Student: The target is a YolD-like family protein from Priestia, with this sequence: MKKWRAFASMPEQYIGLQEIINKQLEVPQPLLTEEQMEQINFTLIEALHTNKQVYLTYYKNGHHITDTGFIQFVDSLGDQFIFIDEVFELKNKMRLSELIDVRFT

The starting design is a 63-residue minibinder: STESERLLTRFVRLAAQNGIHVPVYIIEDMLAEMGSKAERVALVRSLRRKLDRGIAKKRAAQQ

Predicted structure:
């Protein structure tokens, strides 16, 4: 069943150009060492309990993205966490497997 | 829903020009749950106000 999409009526030329630019900048998902993953998990849990602001770097659609915000929930068994960005204040449900780095501001 | 789409296009372009990431698929999911054109337009306008504050904050930090 097809959901309503934000850019459904957008002129094709705008969508097509953005897609071409995004594909030219794509990189493969980085492989993290076990030590990097352990540090990320430790920092993520600390951020959750202290409610302190973090820089979050993650992999999405061939790109590294860095956002600023807060960690609201972590579910390691379900491979997910909730991040609330500072600009839009949206709850972002994300996968732990997509994380590249997390650090306090 | 041409108005909400036009507003969203301007929103994404403005965010990109200012180096602010837009979580497009999350916004799409929120819009898909709304039952009326007025609700979708209101959401996009609300997000635009937050973007404008974020841009102003970013510019002030660069002084």
């Amino acid at each position: 069943m097809k959901k309503w999409r934000a850019f459904a009526s957008m002129p094709e030329q705008y969508i097509g150009l953005q897609e071409i630019i995004n594909k030219q900048l794509e990189v493969p998902q980085p492989l993290l060492t076990e030590e990097q993953m352990e540090q990320i998990n430790f920092t993520l849990i600390e951020a959750l309990h202290t409610n302190k602001q973090v820089y979050l770097t993650y992999y999405k659609n061939g790109h590294h993205i860095t956002d600023t915000g807060f960690i609201q929930f972590v579910d390691s068994l379900g491979d997910q966490f909730i991040f609330i960005d500072e600009v839009f204040e949206l709850k972002n449900k994300m996968r732990l497997s997509e994380l590249i780095d997390v650090r306090f501001t | 829903s041409t108005e909400s789409e036009r507003l969203l296009t301007r929103f994404v372009r403005l965010a990109a020009q200012n180096g602010i990431h837009v979580p497009v698929y999350i916004i799409e999911d929120m819009l898909a749950e709304m039952g009326s054109k007025a609700e979708r337009v209101a959401l996009v306008r609300s997000l635009r106000r937050k973007l404008d504050r974020g841009i102003a904050k970013k510019r002030a930090a660069q002084q």

Where does it sit?

Tutor: Its three helices lie against target strands and a loop running from Glu86 to Phe88, with further contacts near the target's N-terminus. Every structure and change in binding here is a computed prediction, unconfirmed by experiment. Each variant is compared with the best design so far, the reference.

Student: What does mutating binder Leu51 to Ile, in helix 3, do?

Tutor: It brings a large predicted loss. Leu51 rests against target Phe88, whereas the variant has no reliable placement. Branching closer to the backbone may spoil the fit against that ring.

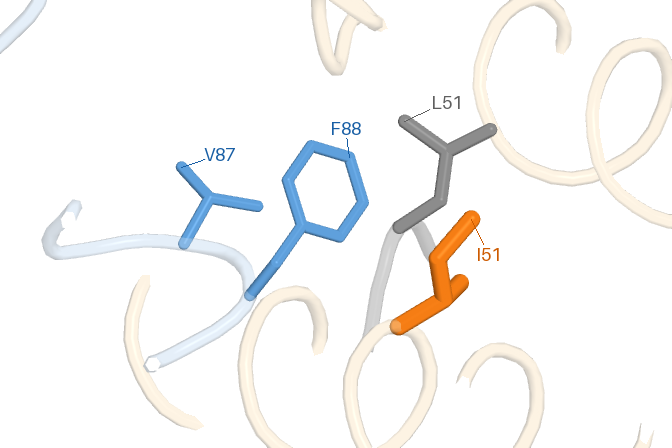
Leu51 to Ile near target Val87 and Phe88, with the old side chain gray, the new one orange and target residues blue. Each close-up shows one of several predicted models, with close polar atoms joined by dashes; the text counts only contacts that most of the models share.

Student: And its neighbor, Lys50 to Leu?

Tutor: That ranks far worse. Lys50 lies against target Phe88, hydrogen-bonds to its backbone and forms a salt bridge with Glu89. Leucine can make neither polar interaction, which may be why no dependable pose emerges.

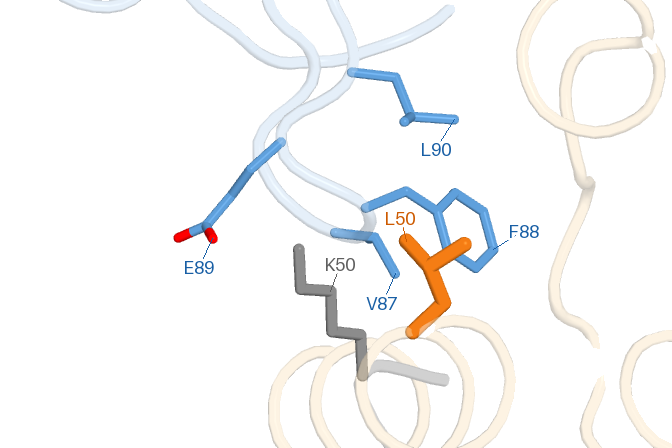
Lys50 to Leu, overlaid on the earlier pose, with target Val87 through Leu90.

Student: What about Ile20 to Val with Val22 to Leu, in the binder's loop?

Tutor: The pair is inferior by the score. Ile20 contacts target Val87 and Phe88, and Val22 grazes Phe88. The variant's placement is uncertain, and neither mutation can be blamed alone.

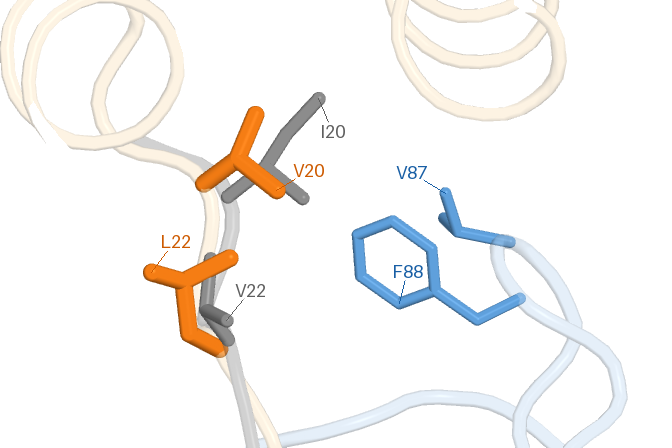
Ile20 to Val and Val22 to Leu, overlaid on the earlier pose, with target Val87 and Phe88.

Student: And Ile20 to Trp by itself?

Tutor: It is expected to hurt greatly. Isoleucine's packing against target Val87 and Phe88 gives way to an unreliable pose, perhaps because the indole is too bulky here.

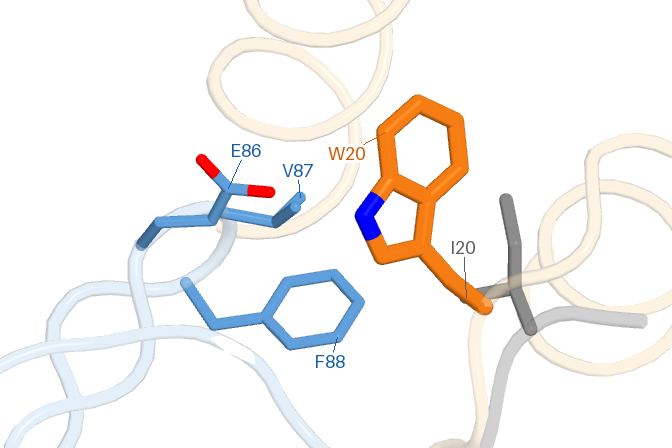
Ile20 to Trp beside target Glu86, Val87 and Phe88.

Student: How does Ile26 to Thr, in helix 2, fare?

Tutor: It gives a large predicted gain and becomes the reference. Ile26 simply leans on target Asn92. Threonine keeps that contact, hydrogen-bonds to Asn92 and also meets Leu90. Its hydroxyl and methyl seem well matched to a patch that is part polar, part greasy.

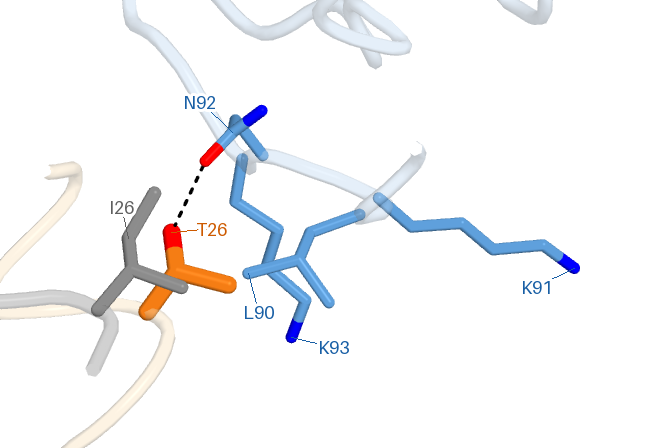
Ile26 to Thr with target Leu90, Lys91, Asn92 and Lys93.

Student: What about Thr9 to Ile, in helix 1?

Tutor: It ranks about level, so Thr9 stays. Threonine only brushes target Met10, while isoleucine packs against Met10 and Pro11, and binder Arg40 picks up target Trp4. The added contacts bring no evident benefit.

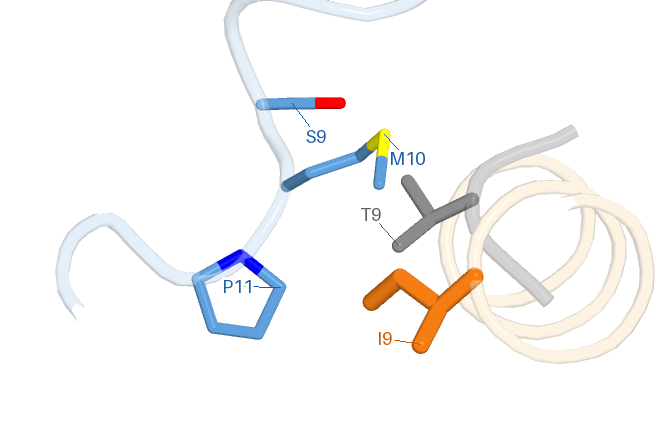
Thr9 to Ile near target Ser9, Met10 and Pro11.

Student: And Ile27 to Phe, in helix 2?

Tutor: That comes out far behind in the prediction. Ile27 touches target Leu90; phenylalanine reaches Phe7 and Phe88 as well, and binder Leu31 gains target Ala6. The contacts don't explain the loss, though the ring might crowd the interface.

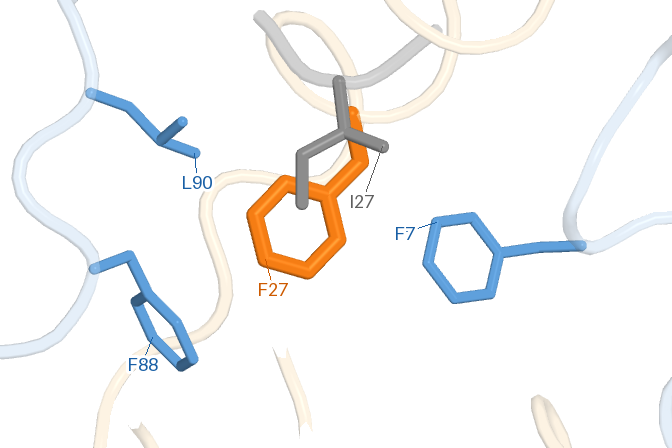
Ile27 to Phe with target Phe7, Phe88 and Leu90.

Student: Suppose Phe11 to Leu, in helix 1, comes with Ile20 to Val?

Tutor: This variant is superior by the score, and both mutations carry forward. Leu11 retains the contact with target Phe88, while Val20 keeps Val87 but lets go of Phe88. Binder Glu28 also gains packing with target Arg5 and a hydrogen bond to the Ala6 backbone. Smaller side chains may accommodate Phe88 more comfortably, but the credit cannot be divided, and Val20 also appears in the earlier losing pair.

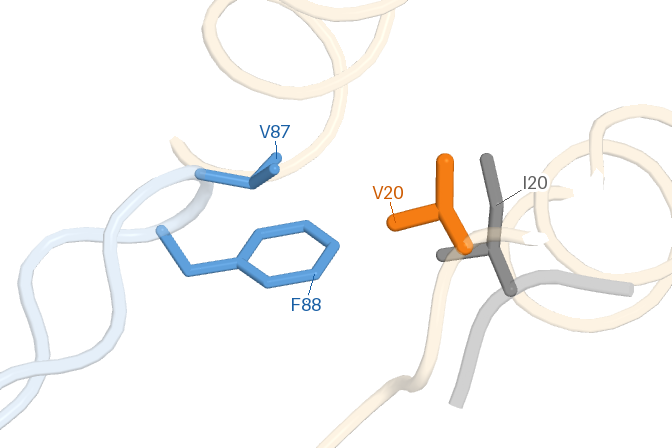
Ile20 to Val beside target Val87 and Phe88.

Student: What does Thr9 to Ile do on this reference?

Tutor: Again the prediction hardly moves, and Thr9 remains. Threonine skims target Ala6 and Ser9, and isoleucine finds no consistent partner, suggesting a peripheral position.

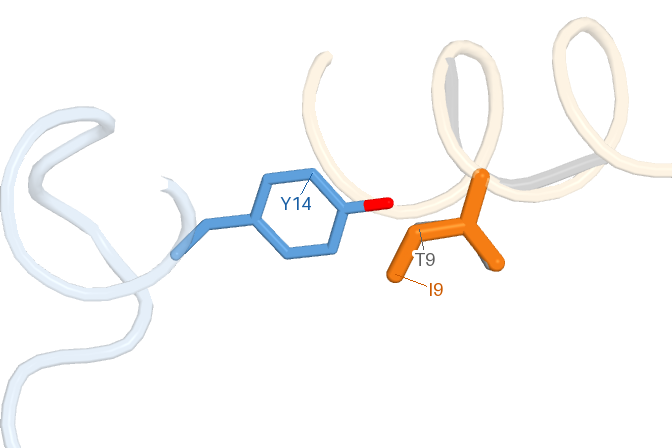
Thr9 to Ile, with the old binder overlaid on the new pose, near target Tyr14.

Student: And Tyr25 to Asp, in helix 2?

Tutor: It comes out ahead in the prediction and is the new reference. Tyr25 lies against target Lys60 and Asn61, hydrogen-bonding to the latter; aspartate instead forms a salt bridge with Lys60. Binder Glu5 and Glu28 lose their packing with target Trp4, and Glu28 with Arg5 too. The charge pairing apparently outweighs those losses.

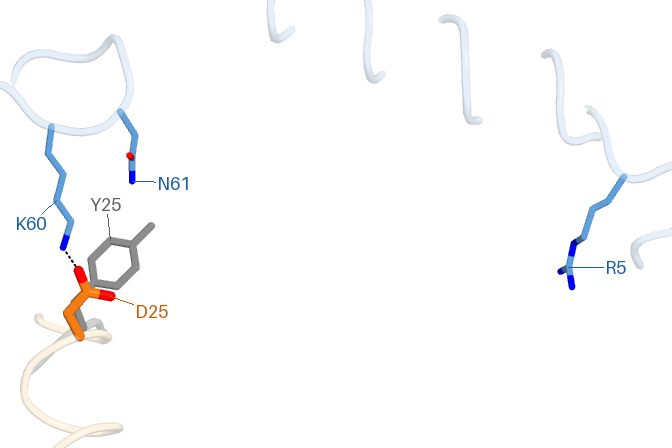
Tyr25 to Asp with target Arg5, Lys60 and Asn61.

Student: What about Leu51 to Tyr with Lys57 to Arg, both in helix 3?

Tutor: Together they rank far worse. Tyr51 still meets target Phe88, but the binder shifts, and position 57 trades a salt bridge with target Glu86 for a hydrogen bond to its backbone. Tyrosine's bulk, the missing salt bridge or both could be responsible.

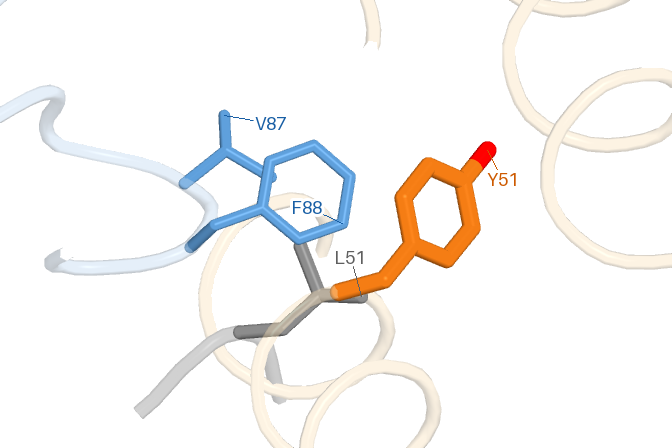
Leu51 to Tyr beside target Val87 and Phe88.

Student: And Leu47 to Phe, in the same helix?

Tutor: A large predicted loss follows. Either side chain contacts target Phe88 and Leu90, but with phenylalanine present, binder Leu11 loses touch with Phe88. The larger ring plausibly disturbs the pocket around that target residue.

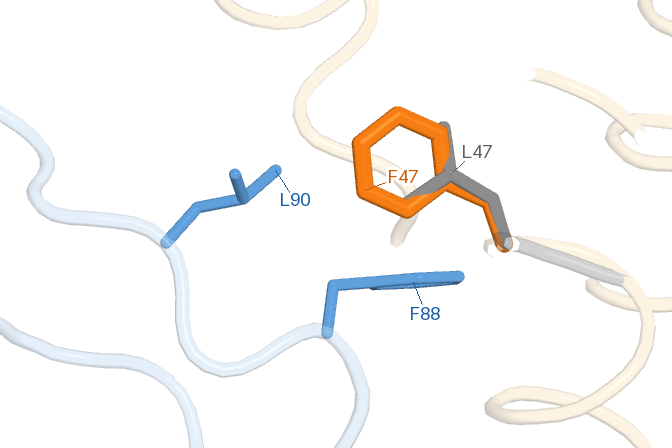
Leu47 to Phe, with the old binder overlaid on the new pose, by target Phe88 and Leu90.

Student: How about Ser46 to Met, next door?

Tutor: It is roughly tied by the score, so Ser46 stays. Neither side chain engages the target consistently. Binder Lys50 loses its hydrogen bond to the target's Phe88 backbone, hinting that this bond alone does not account for lysine's value.

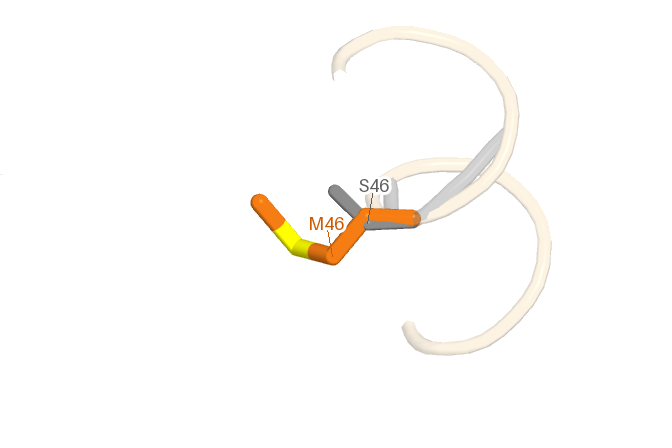
Ser46 to Met, with the old binder overlaid on the new pose and no target residue near enough to draw.

Student: What happens with binder Asp25 to Glu?

Tutor: The ranking is essentially unchanged, and Asp25 is kept. Both acids pair with target Lys60, and binder Thr26 gains packing against target Asn92. Charge seems to matter more than length here.

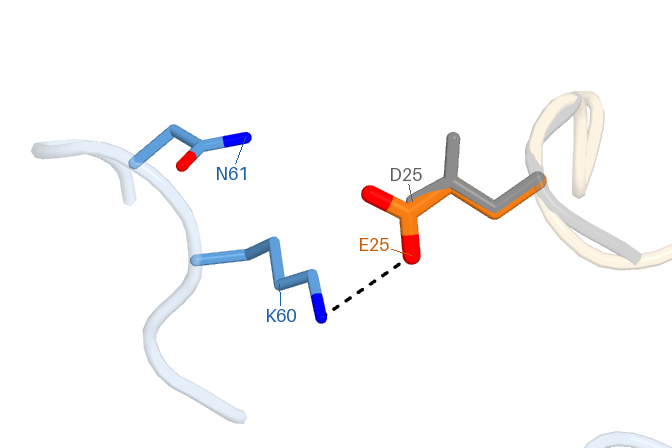
Asp25 to Glu, with the old binder overlaid on the new pose, by target Lys60 and Asn61.

Student: And Val20 to Leu, in the binder's loop?

Tutor: It is expected neither to help nor to hurt, leaving Val20 in place. Valine sits against target Val87, which leucine only grazes, so close packing there may be dispensable.

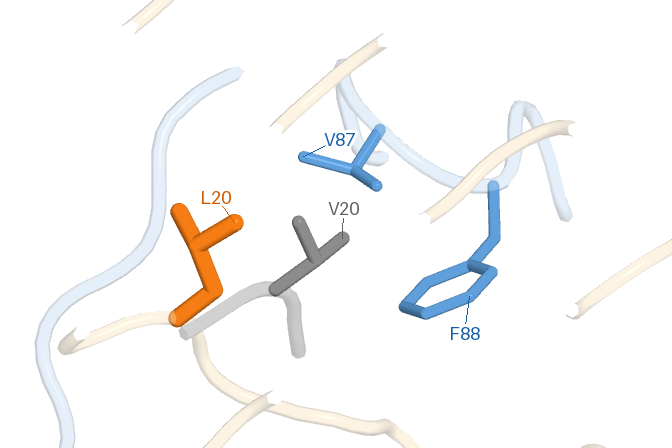
Val20 to Leu near target Val87 and Phe88.

Student: What about Val20 to Met with Lys50 to Trp?

Tutor: That variant is far inferior by the score. The binder adopts a different pose: Met20 leaves target Val87 for Gln24 and Leu25, and Trp50 leaves target Phe88 and Glu89 for Gln18, Ile21 and Asn22. Losing lysine is a plausible cause, given the result with Leu50, but this pair does not isolate it.

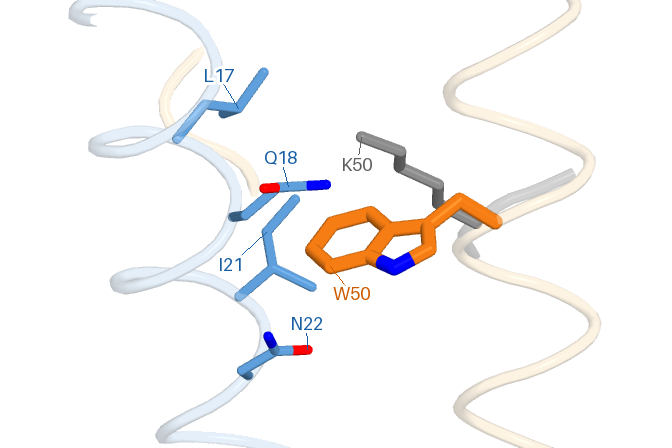
Lys50 to Trp, with the old binder overlaid on the new pose, by target Leu17, Gln18, Ile21 and Asn22.

Student: Which design is best overall?

Tutor: The one combining Phe11 to Leu, Ile20 to Val, Tyr25 to Asp and Ile26 to Thr. It ranks far better than the start, and its interface is confidently predicted. Its sequence is: STESERLLTRLVRLAAQNGVHVPVDTIEDMLAEMGSKAERVALVRSLRRKLDRGIAKKRAAQQ

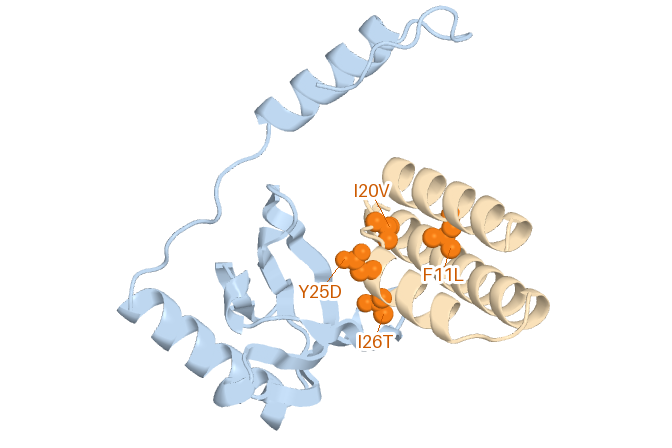
The whole final complex, with the target pale blue, the binder pale orange and side chains that differ from the start as orange spheres.

Student: So what does this target want from a binder?

Tutor: The predictions favor moderately sized nonpolar side chains around target Phe88 and Leu90. Binder Leu11, Val22, Pro23, Leu47 and Leu51 surround Phe88, while Thr26, Ile27, Met30 and Leu47 cover Leu90. Valine or leucine serves at binder position 20, beside target Val87.

Around that core, they favor matched polar partners: binder Thr26 for target Asn92, an acid at 25 for target Lys60, and Lys50 for target Glu89. Binder Lys57 also pairs with target Glu86, and His21 hydrogen-bonds to target Tyr58, though no variant isolates either.

They disfavor aromatic rings at binder positions 20, 27 and 47, and the replacements tried for Lys50 and Leu51, even the conservative Ile51. Greasier side chains at 9 and 46 offer no predicted gain.